Scientist: An asparagine on a strand of our target, gluconate 5-dehydrogenase from Pseudomonadota, hydrogen-bonds to both a helix and a strand of a 77-residue minibinder.

The target is: MSALFDLTGKTALVTGSARGLGFAYAEGLAAAGARVILNDIRETLLAESVDALASKGYSAHGAAFDVTSEEAIEKAFAELDAQDIHVDILINNAGIQYRKPMVELELEKLAKSD

The starting binder is: RFEILPEQRRTQDEALRRGILVIIVNGDEAAYVLPEGRSLSERQKQDLLAFMKALLGPDVRAYIIDEDGNVLAEAPQ

A model of the two together, with the target as the first chain:
Amino acid sequence: MSALFDLTGKTALVTGSARGLGFAYAEGLAAAGARVILNDIRETLLAESVDALASKGYSAHGAAFDVTSEEAIEKAFAELDAQDIHVDILINNAGIQYRKPMVELELEKLAKSD
Amino acid sequence: RFEILPEQRRTQDEALRRGILVIIVNGDEAAYVLPEGRSLSERQKQDLLAFMKALLGPDVRAYIIDEDGNVLAEAPQ
């Protein structure tokens, strides 16, 4: 993340961010100065990812909610409100596992049929 | 049309209700969701597209979409 994008004072939520590209996006936002909220339904992985960013001196929090559940999403945002955490940016990344690109799914079919 | 997954739509709708800036990421594609009733100048469109590529990587295909996934602008390739 270039220094040209200063997010100091902003809060960013990245869904599906305990691992992979979501984590990389969260770290990039944190390096730009944002407070980041990581998300994953896998609580142990989430806690580890939050600790990883915190150990680098970044402001990081975890929100373990299921992005497939409307009730869980509403509760998660209400809980952030109760903590006076106001999200400015959503990186809506979770769902990539469920959505797998058409090409990727077709390659997996070919690999399995061998 | 940019695909908005059902689980992305639920989180998107809650975030938009709260005035949150929403970027959807689908593999090597990403889209800023323009809230209903808002418009962007050409400069603002270019700045948003550049922001997404800076954040997500230069190889990301960046779009501006409406809330239904209709493409309103895309970065040149």
């Amino acid at each position: 993340m270039s220094a040209l994008f200063d997010l100091t004072g902003k809060t960013a939520l990245v869904t599906g961010s305990a691992r992979g590209l979501g984590f990389a996006y969260a770290e990039g936002l944190a390096a730009a100065g944002a407070r980041v909220i990581l998300n994953d339904i896998r609580e142990t992985l989430l806690a580890e990812s939050v600790d990883a960013l915190a150990s680098k001196g970044y402001s990081a929090h975890g929100a373990a909610f299921d992005v497939t559940s409307e009730e869980a999403i509403e509760k998660a945002f209400a809980e952030l409100d109760a903590q006076d955490i106001h999200v400015d940016i959503l990186i809506n990344n979770a769902g990539i596992q469920y959505r797998k690109p058409m090409v990727e799914l077709e390659l997996e079919k070919l690999a399995k049929s061998d | 049309r940019f695909e908005i997954l059902p689980e992305q739509r639920r989180t998107q709708d809650e975030a938009l209700r709260r005035g949150i800036l929403v970027i959807i990421v689908n593999g090597d594609e990403a889209a800023y969701v323009l809230p209903e009733g808002r418009s962007l100048s050409e400069r603002q469109k270019q700045d948003l597209l550049a922001f997404m590529k800076a954040l997500l990587g230069p190889d990301v295909r960046a779009y501006i979409i409406d809330e239904d996934g209709n493409v309103l602008a895309e970065a040149p390739q």

Colleague: That is target N92. All structures and binding changes here come from computation on predicted interfaces, not from measurement. Mutations are made in the template, the best binder so far, and the residues they contact are the target's.

Scientist: What about L5R, R10I, V22L and N26M? Binder L5 touches G95 and R99, V22 touches L90, and the others only graze the target.

Colleague: Predicted affinity decreases. I10 gains packing on E70 and I73, but R5 loses its loop contacts, which may outweigh that.

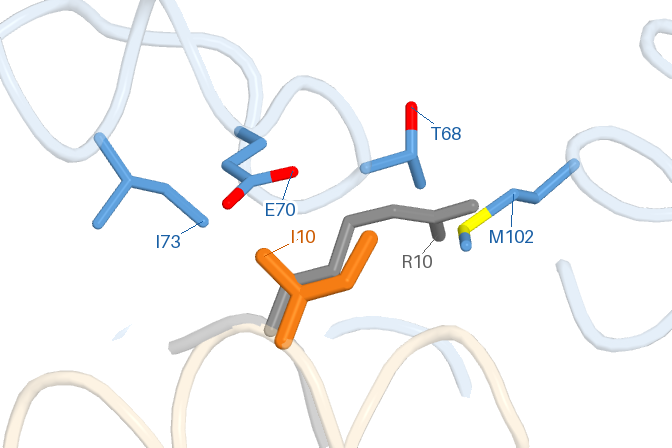
R10I near target T68, E70 and I73, with the old side chain gray, the new orange and target residues blue. These views use one predicted model apiece and draw its polar contacts as dashes; some don't hold up in repeat predictions, and the text doesn't count them.

Scientist: And V25W? This strand valine rests on Y25 and pairs with N92's backbone.

Colleague: It is predicted to bind far worse. Tryptophan adds contacts, including target L21, G22 and I91, so contacts alone don't explain it; perhaps it crowds the site.

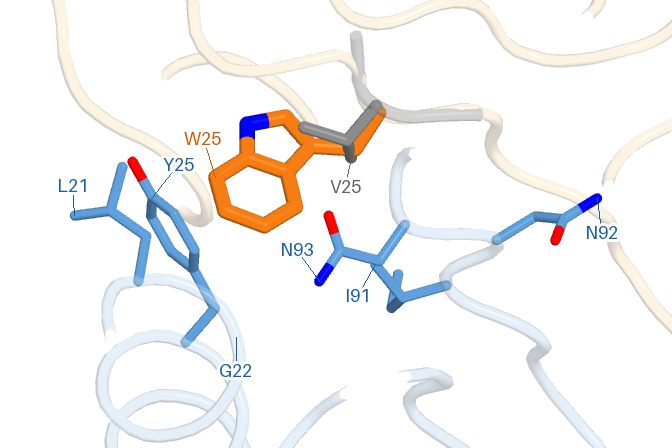
V25W among target L21, G22, Y25 and I91.

Scientist: T11N, I20T and F51I? Binder T11 touches L90, F51 touches F5, and loop residue I20 sits among F77, V87, I89 and L90.

Colleague: They are predicted to impair binding. N11 and T20 gain hydrogen bonds, but T20 leaves F77, possibly underfilling that hydrophobic patch.

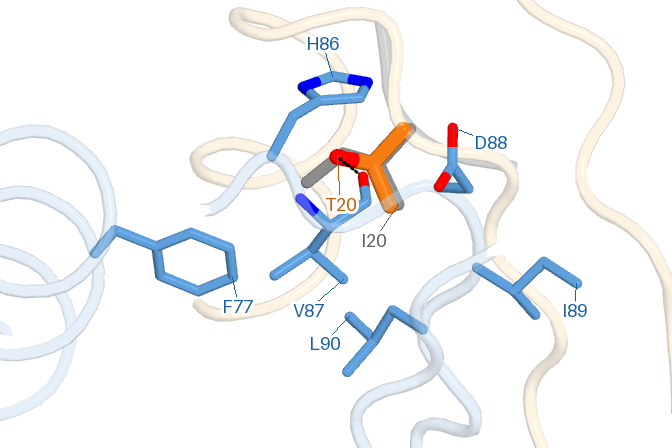
I20T beside target F77, V87, I89 and L90.

Scientist: I23E? This strand isoleucine packs against I91, with backbone bonds to L90 and N92.

Colleague: Predicted affinity decreases sharply. The contacts persist, so the likely cost is burying a charge against I91.

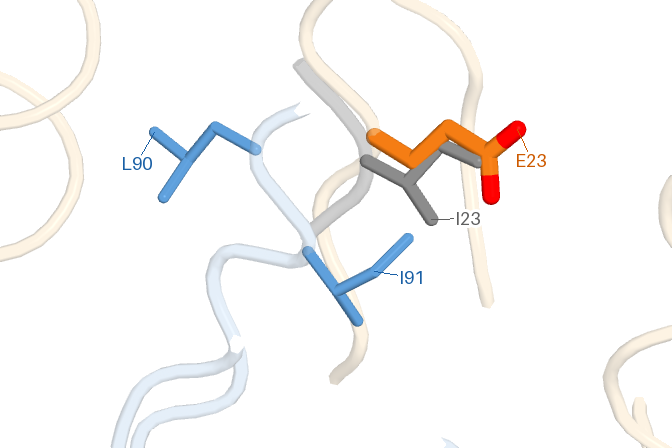
I23E beside target L90 and I91.

Scientist: Take R18Q, I20E, I24L and L55F. Binder R18 salt-bridges D81, I20 fills its patch, I24 grazes N92, and L55 meets L29.

Colleague: This mutant is predicted to bind much worse. F55 reaches more residues, but the bridge disappears and E20 loses I89 and L90. Charge probably suits that patch poorly.

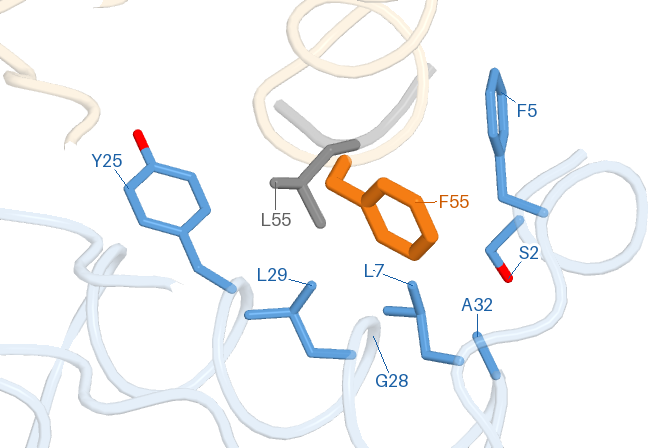
L55F near target F5, L7, L29 and A32.

Scientist: What about I23K, at the position facing I91?

Colleague: It is predicted to diminish binding greatly, and no reliable pose emerges. With both charges faring badly, this position appears to need a nonpolar side chain.

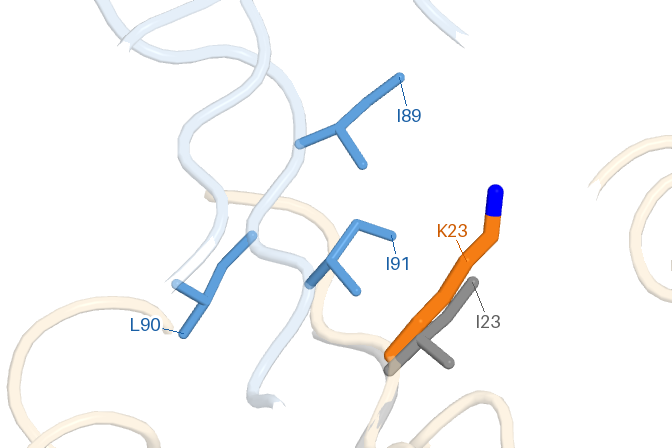
I23K near target I89, L90 and I91.

Scientist: T11L, Q12E, R18H and I20V? In the first helix, T11 meets L90 and Q12 skims N92; R18 and I20 share F77.

Colleague: Predicted affinity is essentially unchanged, so the template stays. L11 adds V67, I73 and F77, perhaps offsetting H18's missing salt bridge and V20's retreat from F77.

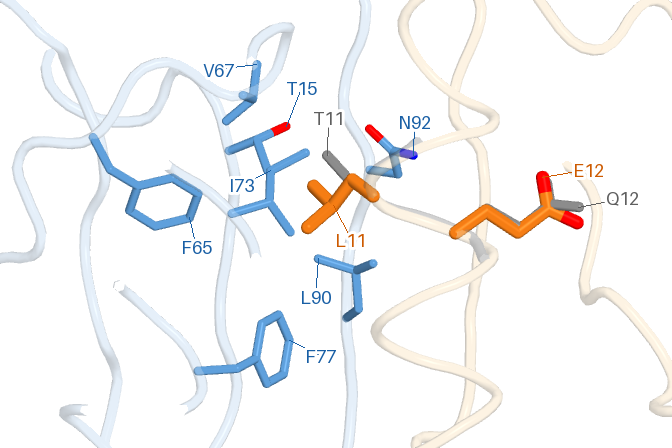
T11L and Q12E near target V67, I73, F77 and N92.

Scientist: Q12M, V22A and L56V? The originals skim N92, touch L90 and touch Y25, respectively.

Colleague: The mutant is predicted to bind about equally and isn't kept. A22 nearly loses L90, while V56 retains Y25 and L55 gains I91, possibly compensating.

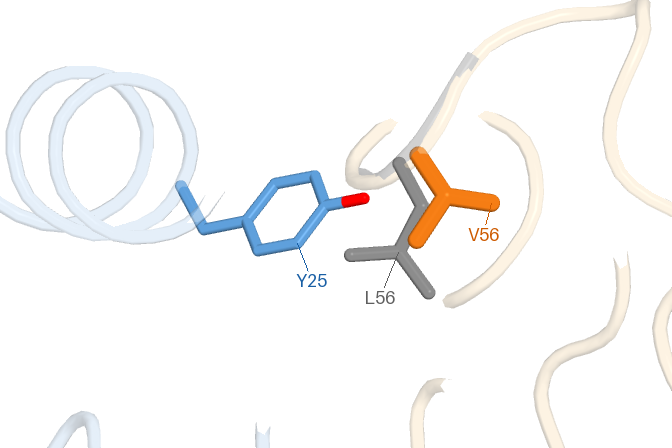
L56V beside target Y25.

Scientist: And L56F alone, where the second helix meets Y25?

Colleague: It is predicted to improve binding, and becomes the template. The ring spans Y25 and I91, probably filling hydrophobic space that leucine leaves open.

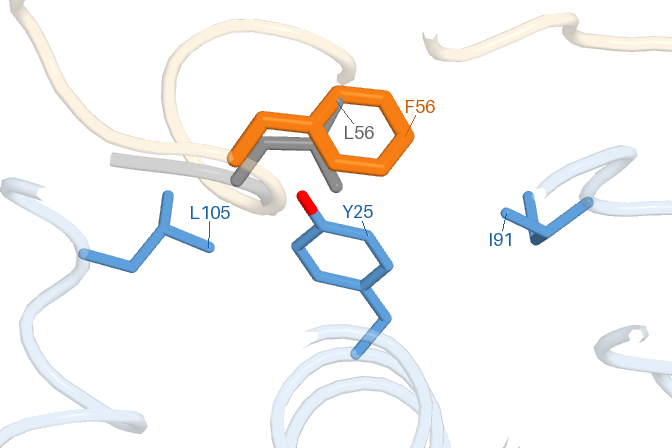
L56F beside target Y25 and I91.

Scientist: Q8P, N26D and D59S? Binder Q8 hydrogen-bonds with N92; the other two lie in loops without lasting contacts.

Colleague: Predicted affinity decreases. P8 keeps a backbone bond but loses glutamine's side-chain bond, and the pose shifts. Proline may also strain the helix.

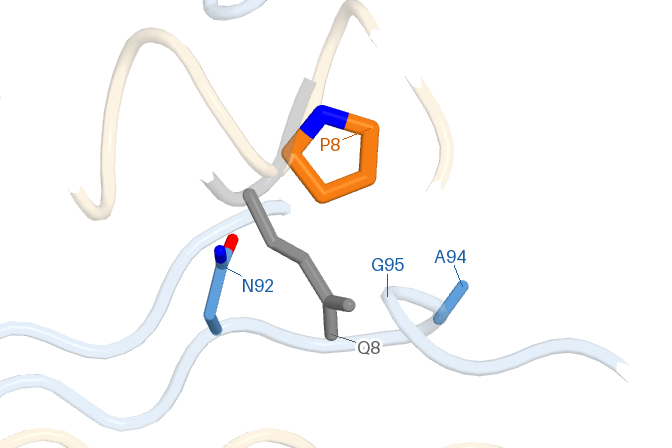
Q8P near target N92, A94 and G95.

Scientist: R18I, G27T and F56K? Binder R18 holds F77 and D81, G27 brushes Y25, and F56 spans Y25 and I91.

Colleague: Together they are predicted to diminish binding. K56 hydrogen-bonds to Y25 but loses I91, and I18 cannot form the salt bridge. Either loss could matter.

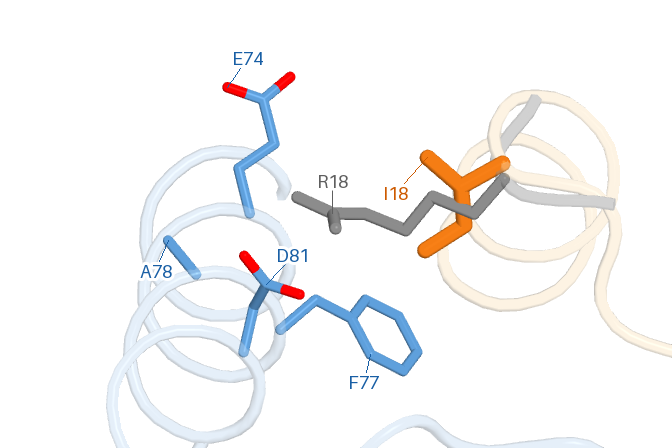
R18I near target F77 and D81.

Scientist: I23L, D28E and F51R? Binder I23 faces I91, D28 has no regular partner, and F51 covers M1, F5 and L7.

Colleague: The mutant is predicted to bind far worse, with no dependable pose to interpret. Arginine in a hydrophobic patch is a suspect, though I23L may contribute.

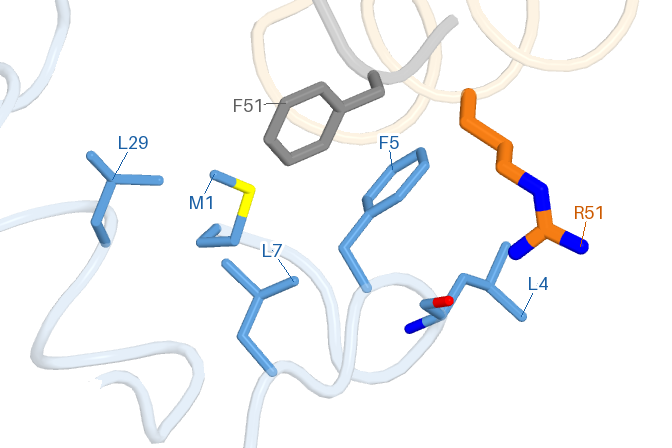
F51R overlaid on the template's pose, near target M1, F5 and L7.

Scientist: E14A, I24N and Y63K? Binder E14 touches I73, E74 and F77, I24 grazes N92, and Y63 makes no consistent contact.

Colleague: Predicted affinity increases, and all three enter the template. N24 hydrogen-bonds to N92, and binder R17 and R18 now salt-bridge E74, with R18 leaving D81. Removing glutamate beside E74 plausibly relieves repulsion, though no mutation is isolated.

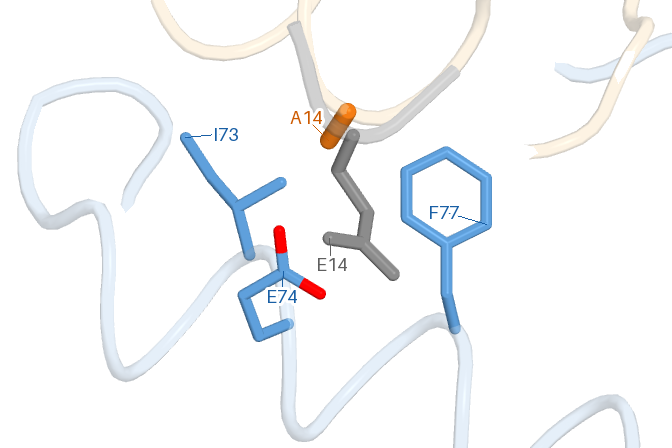
E14A beside target I73, E74 and F77.

Scientist: E3D, L21F and F56L? Binder E3 lacks a steady partner, L21 lies on I89, and F56 on Y25 and I91.

Colleague: They are predicted to impair binding. F21 keeps the same contacts, but binder positions 55 and 56 both lose I91, which fits undoing the earlier gain.

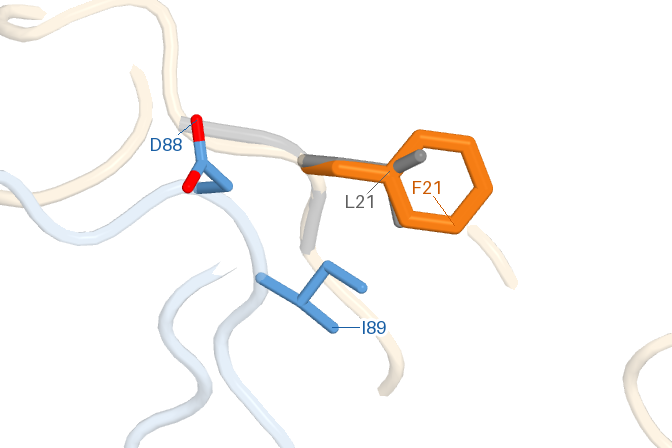
Binder L21F beside target D88 and I89.

Scientist: E7K, A14M, A54V and F56E? Binder E7 touches V67 and T68, A14 meets F77, A54 meets F5, and F56 covers Y25 and I91.

Colleague: Predicted affinity decreases steeply. K7 hardly reaches its partners, and E56 hydrogen-bonds to Y25 but abandons I91. Trading that ring for a charge probably contributes.

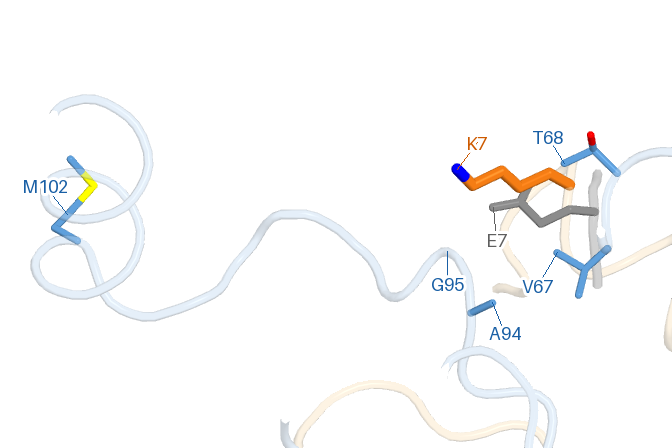
E7K near target V67 and T68.

Scientist: V22L, L34A, E36K and L49F? Only V22 steadily touches the target, at L90.

Colleague: These are predicted to boost binding, and all join the template. L22 reaches both L90 and N92, while binder F51 gains L29 and L55 gains M1. Fuller packing may explain it, but V22L also appears in the first mutant, so credit is uncertain.

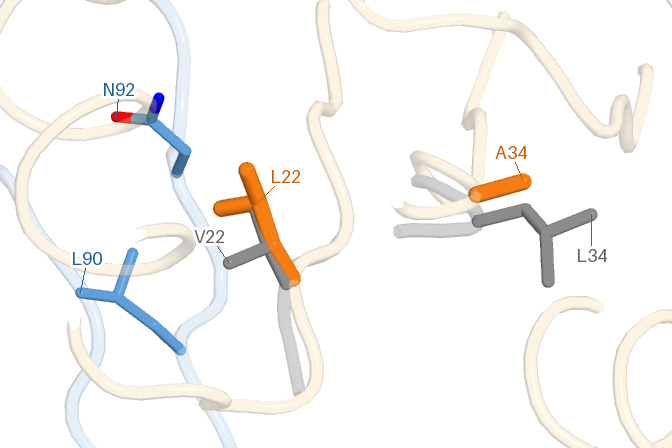
V22L and L34A, with target L90 and N92.

Scientist: T11Y, L21T, L22F and L55F? Binder T11 and L22 touch L90 and N92, L21 meets I89, and L55 contacts M1, Y25, L29 and I91.

Colleague: This mutant is predicted to bind worse. F55 keeps L29 but swaps its other partners, and binder Q8 loses its N92 bonds. The larger rings may disturb the fit.

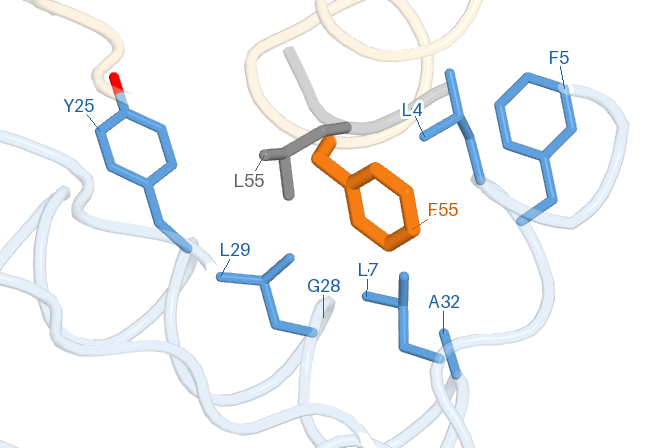
L55F near target F5, L7, Y25 and L29.

Scientist: E7R, A14S, I20F and L22F? Binder E7 now only brushes the target, A14 meets F77, I20 fills its patch, and L22 covers L90 and N92.

Colleague: Predicted affinity decreases. S14 loses F77, F22 loses N92, and F20 merely skims V87 and D88, suggesting the ring doesn't fit where isoleucine does.

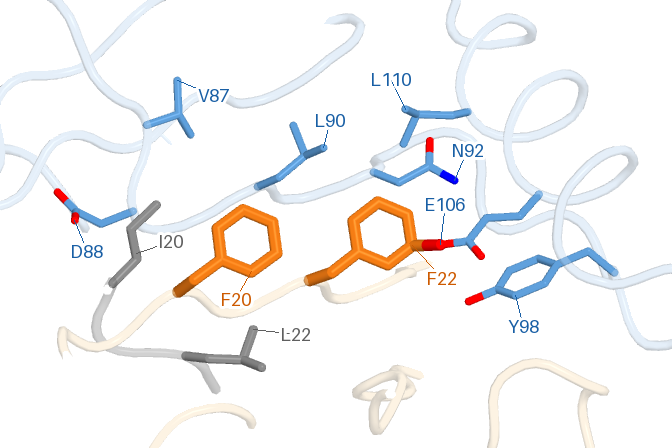
I20F and L22F near target V87, D88, L90 and N92.

Scientist: Which design is best overall?

Colleague: The template carrying E14A, V22L, I24N, L34A, E36K, L49F, L56F and Y63K, which is predicted to bind far better than the start, with a confidently modelled interface.

Its sequence is: RFEILPEQRRTQDAALRRGILLINVNGDEAAYVAPKGRSLSERQKQDLFAFMKALFGPDVRAKIIDEDGNVLAEAPQ

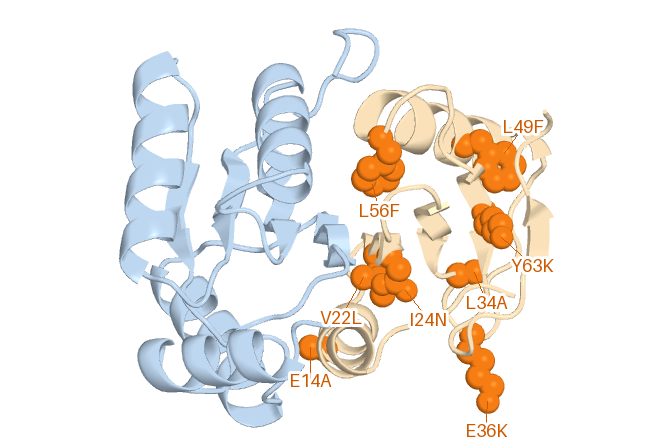
The final complex, target pale blue and binder pale orange, with side chains changed from the start as orange spheres.

Scientist: So what does this target want?

Colleague: The predictions favor a binder strand, residues 21 to 25, pairing its backbone with target D88 through A94. Around it they favor moderately sized aliphatic side chains: I20 in the F77 patch, L22 on L90, I23 on I91 and V25 on Y25. Binder Q8 and N24 offer amides to N92, while a small A14 and arginines at 17 and 18 suit the surface around acidic E74. On the second helix, F51, L55 and F56 cover hydrophobic surface, with the ring at 56 the clearest single gain.

They argue against charge at binder position 23 and tryptophan at 25. Less certainly, because those mutations come in groups, they disfavor charge at 20, 51 or 56, proline at 8, and phenylalanine at 20, 22 or 55.